Nanobody mutations against a SiaC family protein

The target is a SiaC family regulatory phosphoprotein domain-containing protein from Bacteroidota.

Target sequence: MSMKSLIIDSTANSPKILFDPDTSSFEISGESRPENASVFYKPVMDWIKELETFFTEQDMPVNSPFIFKFRFEYFNSTSAKFILDFCKKLGRLHSLGHPIVVHWHYEEDDEDMLEVGQEMSRMSKFPFELVREAVG

Starting nanobody, numbered sequentially along the chain: EVQLVESGGGVVQPGGSLRLSCAASGFTVSRNIMYWYRQAAGIERELIASIYSSGTIWYVDSVKGRFTISRDNSENTMYLQMNSLRAEDTGLYYCAAIVRGPSPPQFYWGQGTLVTVSS

Here is the predicted structure of the unmutated complex.
């Protein structure tokens, strides 16, 4: 059984979503301030529910890690609620022993994004890799 | 070749202590995510602790305050200090790692070391 891909191109107001199990690529990047966050994030939340089902059907942890890369330039408070819910689901899978890893990227001069990543990790109850990007 | 070799298991009384070792070769423990799992007879493996390259540590609630994960970079070895052991801690203990070098990254397991807590 295989997970379906979810690929959404970015816009000025909404991030790129690239969840592609065939290439082991799991990335969200860009700005997130969609006019209707519920509508934008619904397929994202549906996809993570399918991932939860996929892992429930496994007898043991899979041998390939699921590394989720978050490369946000910005997100507003309504997006933050969906992003947190997504990360909490990842944390639950992690606590059940599945090889879930989060890479939370932030530019070296973006103290706010670093702090947001630390808070998302704390609220999701599992560690993130905080990845510093050089400004350049 | 990536290898993980656990040692330090044995028989101990309730309330006792053991220190498990996970010797790694083929990669650097300080640059990768390392895990401890355990498996009691007849049930699935349970993730109990992890240590990230940053040094950030996570524990499952059932071992918090009793178990301590650590690493020694000069020995390329991860440890699990287990204190205040209980009968329910009995099981086969595995170390594991996600190693970034392979493409795609791979999740590697050790062979396990047996811990028996009995009076």
């Amino acid at each position: 059984m295989s997970m379906k891909s979810l690929i959404i191109d970015s816009t000025a107001n909404s991030p790129k979503i690239l969840f592609d199990p065939d290439t082991s690529s799991f990335e969200i990047s860009g700005e997130s301030r969609p006019e209707n966050a519920s509508v934008f994030y619904k397929p994202v939340m549906d996809w993570i529910k399918e991932l939860e089902t996929f892992f429930t059907e496994q007898d043991m942890p899979v041998n390939s890690p699921f590394i989720f890369k978050f490369r946000f330039e910005y997100f507003n408070s309504t997006s933050a609620k969906f992003i947190l819910d997504f990360c909490k689901k990842l944390g639950r899978l992690h606590s059940l022993g599945h090889p879930i890893v989060v890479h939370w990227h932030y530019e070296e001069d973006d103290e706010d994004m670093l702090e947001v990543g630390q808070e998302m990790s704390r609220m999701s109850k599992f560690p993130f890799e905080l990845v510093r990007e050089a400004v350049g | 070749e990536v290898q993980l070799v656990e040692s330090g298991g044995g028989v101990v009384q309730p309330g006792g202590s053991l220190r498990l070792s996970c010797a790694a070769s083929g990669f650097t423990v300080s640059r990768n995510i390392m895990y401890w799992y355990r498996q009691a007879a007849g049930i699935e493996r349970e993730l109990i602790a992890s240590i990230y390259s940053s040094g950030t540590i996570w524990y499952v609630d059932s071992v918090k305050g009793r178990f301590t994960i650590s690493r020694d970079n000069s020995e390329n070895t991860m440890y699990l200090q287990m204190n205040s052991l209980r009968a329910e801690d009995t099981g086969l203990y595995y170390c594991a790692a996600i190693v970034r070098g392979p493409s795609p990254p791979q999740f590697y397991w050790g062979q396990g070391t047996l811990v028996t807590v009995s009076s």

All structures and binding outcomes here are computed predictions, and none has been measured.

Round 1 makes the mutation Y52->V in the binder's CDR2. Y52 hydrogen-bonds to the backbone of target P127 and lies against P127 and E129. Once valine is introduced, the predicted interaction weakens. The variant has no reliable modeled placement, perhaps because valine's short, nonpolar side chain cannot replace the hydrogen bond. The starting design remains the template, the best design so far, against which each new round is judged.

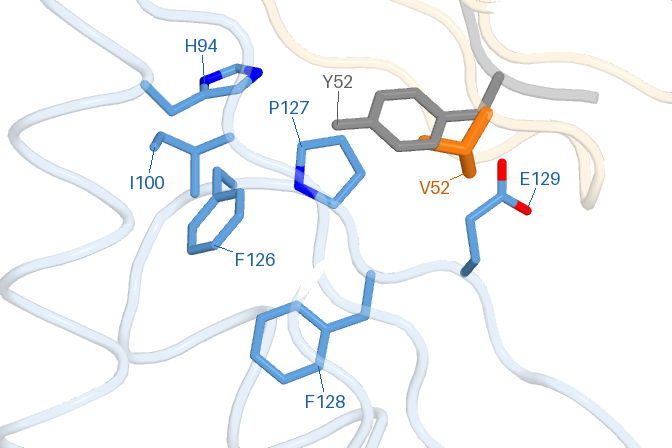
Y52->V, with the old side chain in gray, the new one in orange, and target residues including P127, F128 and E129 in blue. Only one of the repeated predictions is pictured each time, with dashes for its possible hydrogen bonds; only those that persist from model to model count as bonds in the text.

Round 2 tries Y52->N/S54->Q. Y52 touches target P127 and E129, while S54 has no consistent partner. The modeled complex suggests that the pair greatly tightens binding, and it becomes the template. N52 hydrogen-bonds to the backbone of target F128 and rests against E129, while Q54 touches target L130 and bonds to its backbone. Binder S53 also gains a backbone hydrogen bond to target E129. The amides probably suit this accessible stretch of target backbone, though neither mutation can be credited alone.

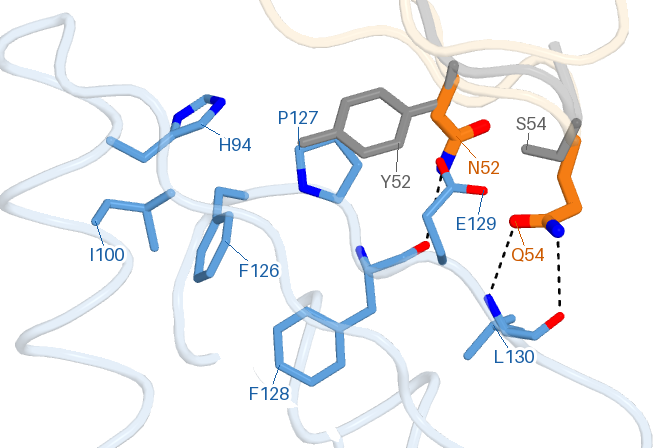
Y52->N/S54->Q beside target P127, F128, E129 and L130.

Round 3 makes S53->T, at a serine that hydrogen-bonds to target E129. The mutation seems to enhance predicted affinity and is carried forward. T53 keeps the hydrogen bonding and also packs against E129, so its extra methyl group probably improves the fit while the hydroxyl continues its job.

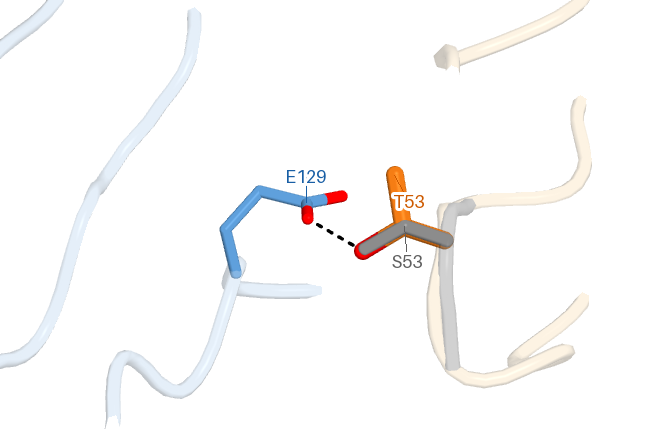
S53->T beside target E129.

Round 4 combines Q54->F/P105->Y. Q54 bonds to the backbone of target L130, and P105, in CDR3, sits against target I67. Predicted binding goes down sharply, and no dependable complex emerges. Phenylalanine cannot make the glutamine's hydrogen bond, and tyrosine may be too bulky for the proline's place, but the two effects cannot be separated.

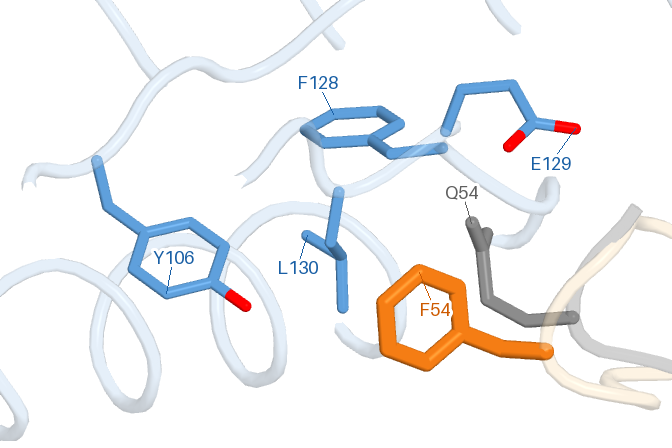
Q54->F near target Y106, E129 and L130.

Round 5 tests N52->S/W58->L in CDR2. N52 engages target F128 and E129. W58 spreads across target H94, S95, F126 and P127 and hydrogen-bonds to the K125 backbone. If both mutations are introduced, binding is expected to weaken greatly. The variant's position on the target is uncertain. Leucine lacks the indole's broad face and its donor, though the serine could also explain the loss.

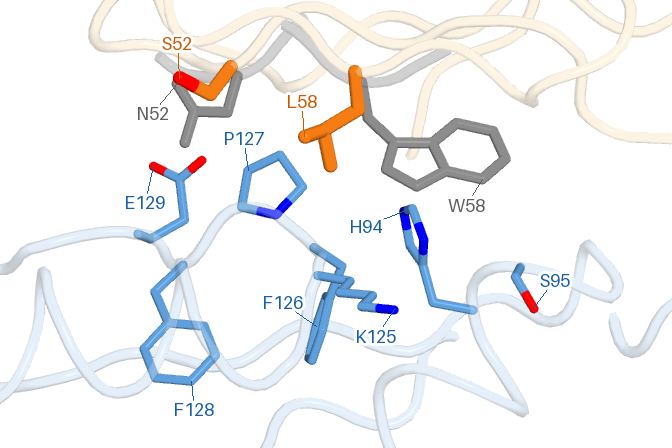
N52->S/W58->L laid onto the template's pose, near target H94, K125, P127 and F128.

Round 6 takes N52->S alone, replacing the amide that bonds to the target F128 backbone. With it, the binder may well bind far less avidly, according to the prediction. Again no clear binding mode appears, plausibly because serine is too short to reach that backbone. Since this mutation suffices for a large loss, the cost of W58->L remains unknown.

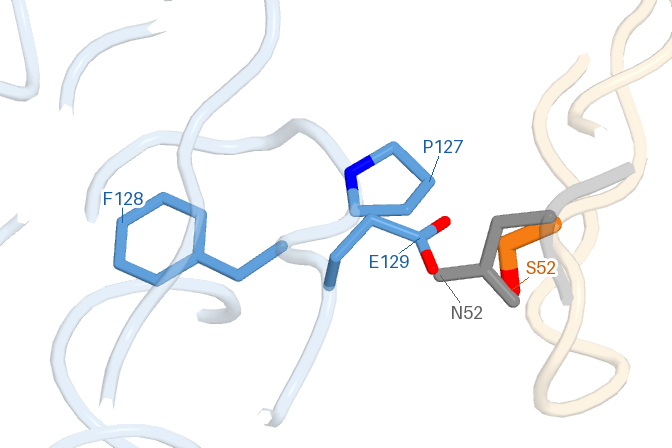
N52->S laid onto the template's pose, beside target P127, F128 and E129.

Round 7 moves to CDR3 with F107->R. F107 lies against target N63 and P99 and shares a backbone-to-backbone hydrogen bond with N63. Once arginine is in place, the computed interaction weakens greatly, leaving no trustworthy arrangement to inspect. A long, charged side chain probably fits poorly where a hydrophobic one packed.

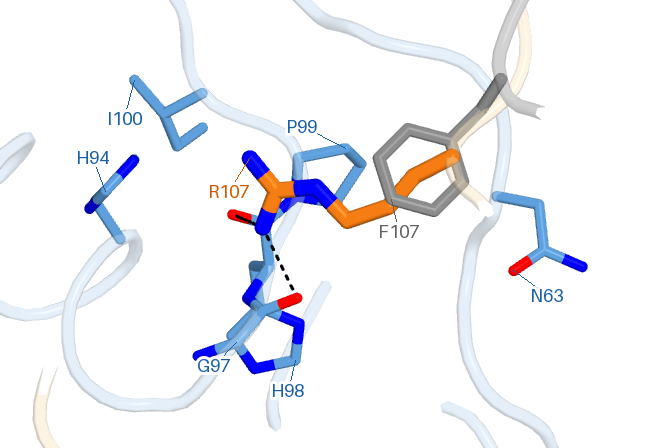
F107->R near target N63, G97 and P99.

Round 8 tries N52->D at the asparagine that contacts target F128 and E129. Modeling suggests that this loosens binding greatly relative to the template, and the binder cannot be placed with confidence. Aspartate has nearly the same shape as asparagine, but it lacks the amide donor and would bring a negative charge near target E129. Either difference could be responsible.

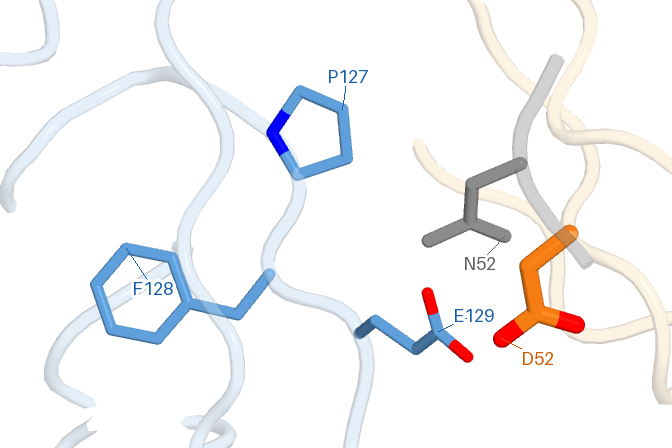
N52->D beside target P127, F128 and E129.

Round 9 makes P105->I, where the proline rests on target I67. The mutation seems to diminish predicted affinity. I105 meets target P65 instead, which suggests that hydrophobicity alone is not enough here. The proline ring may hold CDR3 in a shape that reaches I67.

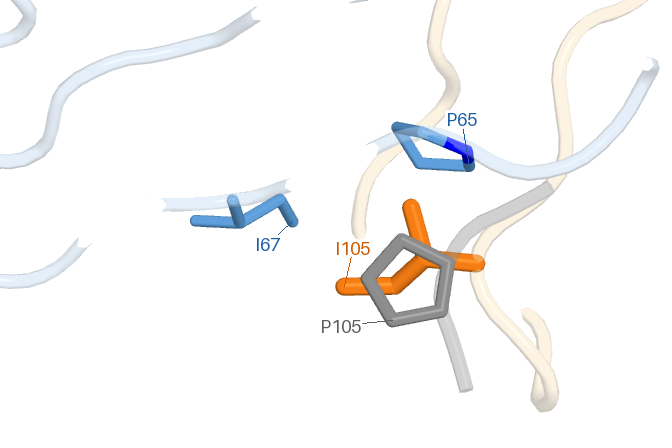
P105->I with target P65 and I67.

Round 10 pairs Q54->R/F107->T. Q54 bonds to the target L130 backbone, and F107 contacts target N63 and P99. Computed binding goes down steeply, with no credible placement for the variant. Arginine may not reproduce the amide's geometry, and small, polar threonine may offer too little packing surface. Neither is tested alone.

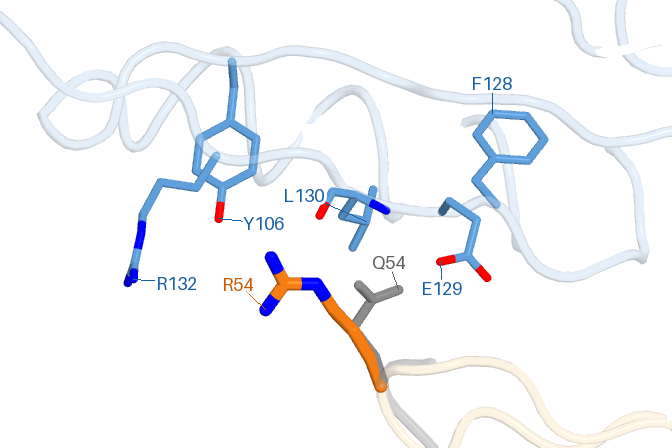
Q54->R laid onto the template's pose, near target E129, L130 and R132.

Round 11 tests T56->Y, at a CDR2 residue that leans on target P127. If tyrosine is introduced, binding is predicted to stay about the same, so the template keeps T56. Y56 also lies against P127 and finds no new partner, so the larger ring apparently adds little.

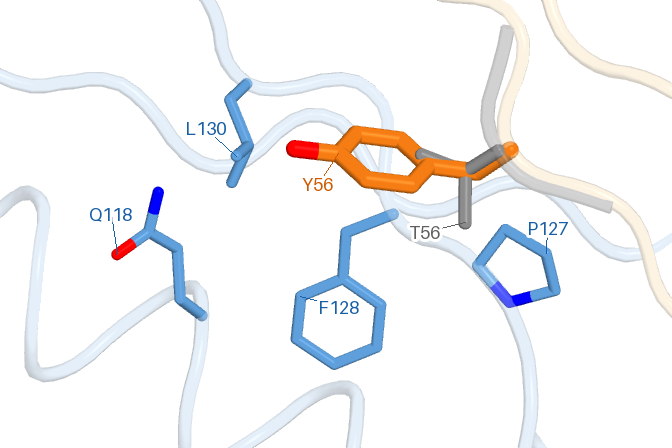
T56->Y near target Q118, P127 and L130.

Round 12 makes T53->V/W58->Y. T53 hydrogen-bonds to and packs against target E129, while W58 covers target H94, S95, F126 and P127 and bonds to the K125 backbone. With this pair, the binder is expected to bind much less avidly, and its placement is unresolved. Valine keeps threonine's shape but removes the hydroxyl, and tyrosine offers a smaller ring with a differently placed donor. Either or both may matter.

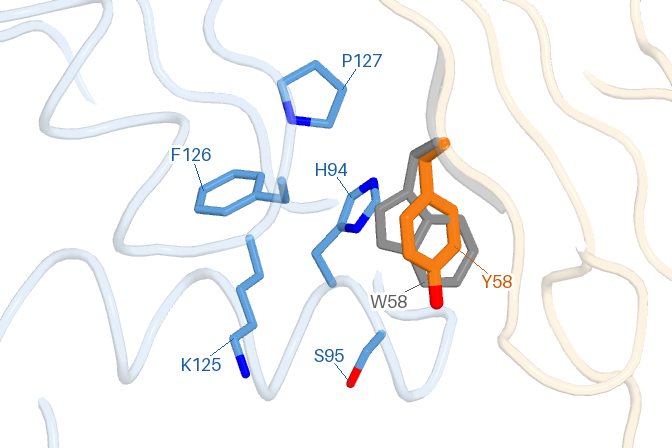
W58->Y laid onto the template's pose, among target H94, S95, K125, F126 and P127.

Round 13 tries F107->L, replacing the ring that touches target N63 and P99. Once leucine is introduced, the modeled interaction strengthens, and this variant becomes the template. L107 retains the backbone hydrogen bond and the packing with N63 but no longer rests on P99. The contacts do not explain the gain. One possibility, consistent with the arginine and threonine variants, is that a more compact hydrophobic side chain settles more easily here.

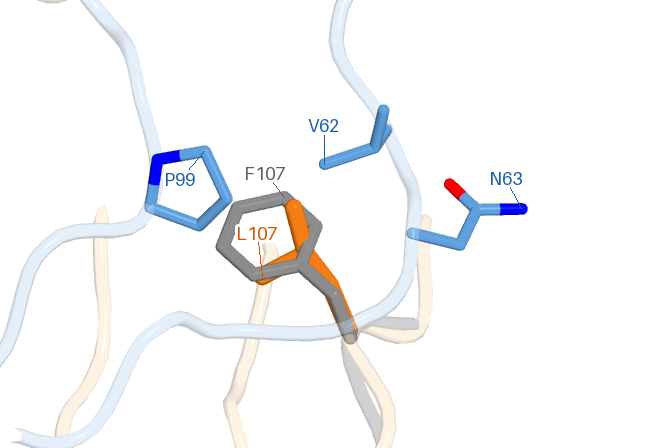
F107->L beside target V62, N63 and P99.

Round 14 makes R100->T in CDR3. R100 hydrogen-bonds to target H103 in the starting design but only grazes it in the current template. The modeled complex suggests essentially no change in binding, and R100 stays. T100 makes no lasting contact, so the arginine probably contributes little by this stage.

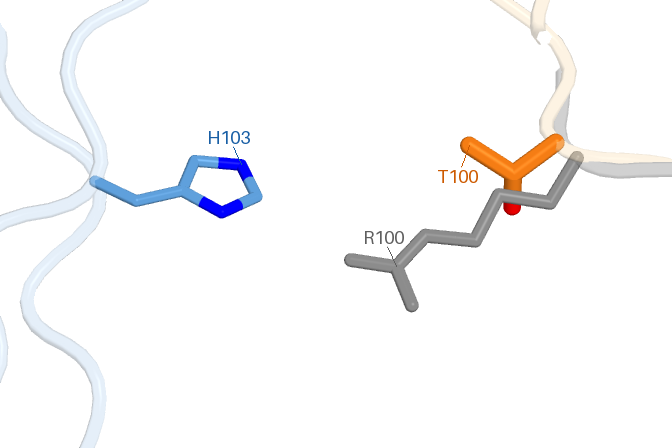
R100->T near target H103.

Round 15 tests Q106->L, at a CDR3 residue that only brushes target N63, S64 and P65. The mutation seems to leave predicted affinity intact and is not carried forward. L106 skims the same residues, suggesting a peripheral position that accepts either a polar or a nonpolar side chain.

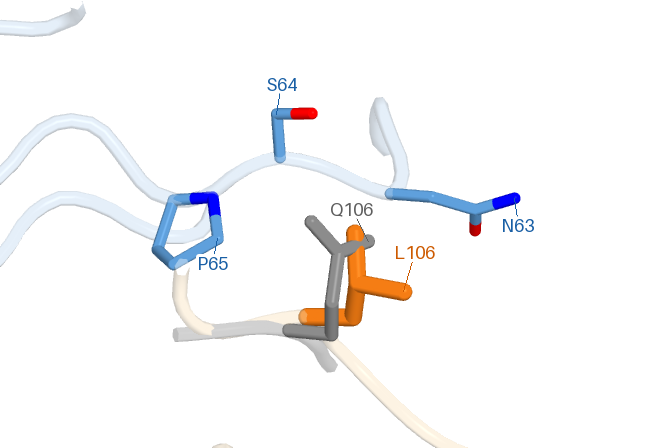
Q106->L near target N63, S64 and P65.

Round 16 combines I33->T/Q106->G. I33, in CDR1, packs against target V101 and E129, while Q106 lightly touches target N63, S64 and P65. Predicted binding goes down a long way, and the binder shifts on the target. T33 only grazes E129, and G106 only grazes N63. Framework residues Y37 and L47 lose hold of target G97. Instead, binder Y35 packs against target H94, Y37 hydrogen-bonds to that histidine, and binder E44 forms a salt bridge with target R92, but these contacts evidently do not compensate. Lost hydrophobic packing at position 33, a more flexible CDR3, or both may drive the shift.

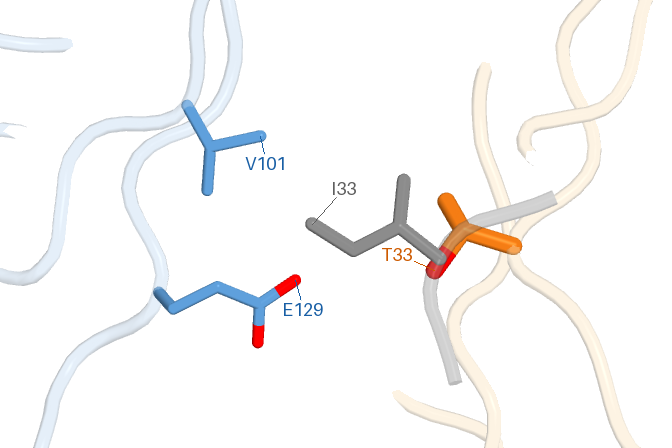
I33->T beside target V101 and E129.

Round 17 makes I98->F, at a CDR3 residue that sits on target P65. If phenylalanine is introduced, binding is predicted to weaken greatly. F98 reaches target P99 and V101 as well as P65, but binder P105 loses its contact with target I67. The larger ring may push the loop out of position, costing more than its added contacts provide.

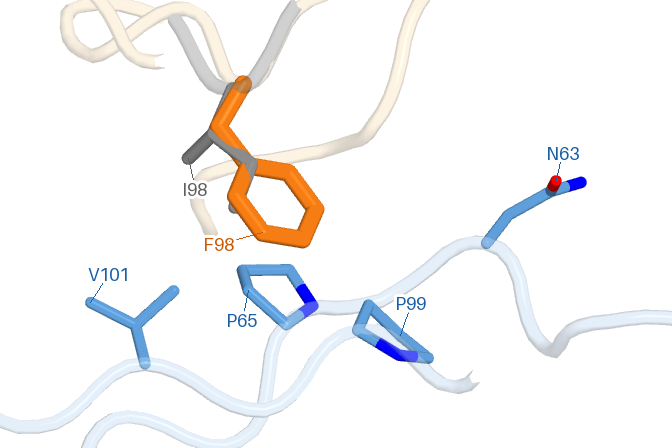
I98->F among target N63, P65, P99 and V101.

Round 18 tries T53->R/T56->W. T53 hydrogen-bonds to and lies against target E129, and T56 touches target P127. With these mutations, the modeled binder may well bind far less avidly. R53 still packs against E129 and forms a salt bridge with it, but the threonine's hydrogen bonds are gone. W56 touches target P127 and L130. Because position 56 tolerates tyrosine, the arginine is the likelier cause, although tryptophan's bulk cannot be excluded.

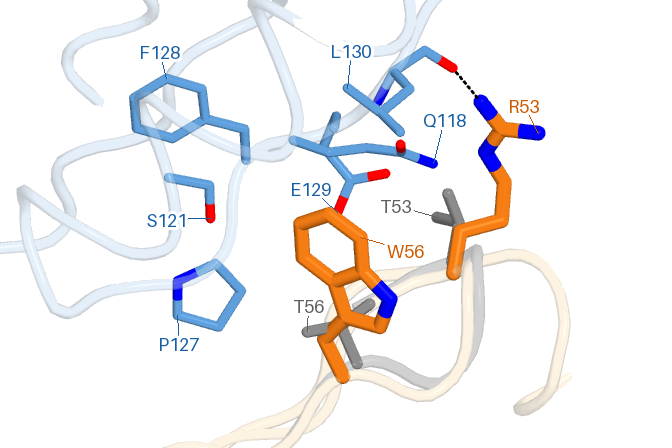
T53->R/T56->W near target P127, E129 and L130.

The best design overall is the round 13 template, Y52->N/S53->T/S54->Q/F107->L, which is predicted to bind far better than the starting nanobody.

Final sequence: EVQLVESGGGVVQPGGSLRLSCAASGFTVSRNIMYWYRQAAGIERELIASINTQGTIWYVDSVKGRFTISRDNSENTMYLQMNSLRAEDTGLYYCAAIVRGPSPPQLYWGQGTLVTVSS

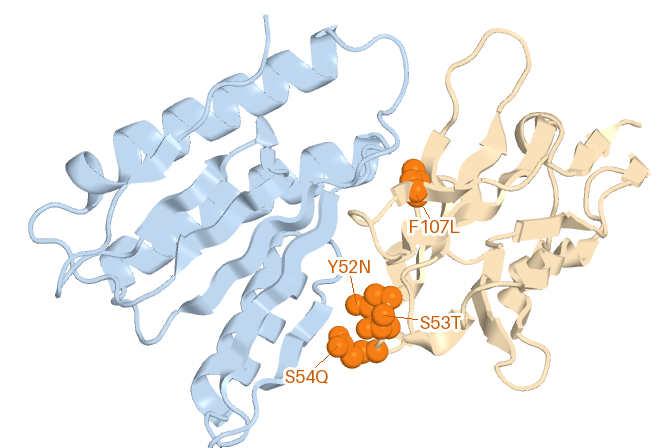
The whole final complex, with the target in pale blue, the binder in pale orange and the side chains that differ from the start as orange spheres.

The predictions favor a binder that meets target F128, E129 and L130 with neutral, hydrogen-bonding side chains in CDR2: asparagine at 52, threonine at 53 and glutamine at 54. The evidence is firmest for N52, where serine and aspartate each cause a large predicted loss, and for T53, which improves on serine by itself. Nearby, binder W58 spans target H94, S95, F126 and P127, and binder I33 covers target V101 and E129. Both look worth keeping, though they, like Q54, are changed only in pairs. Framework Y37 and L47 hold the target around G97, and W109 hydrogen-bonds to target N63, but no mutation tests these three.

In CDR3, the predictions favor moderately sized nonpolar residues: I98 on target P65, P105 on target I67, and L107 on target N63 with its backbone hydrogen bond intact. Binder positions 56, 100 and 106 each accept a substitution without predicted benefit. The models argue against shortening or charging residue 52, placing phenylalanine at 98 or arginine at 107, and pulling residue 105 away from target I67. They also suggest caution with any new salt bridge or extra packing that comes at the expense of the existing hydrogen bonds and loop fit.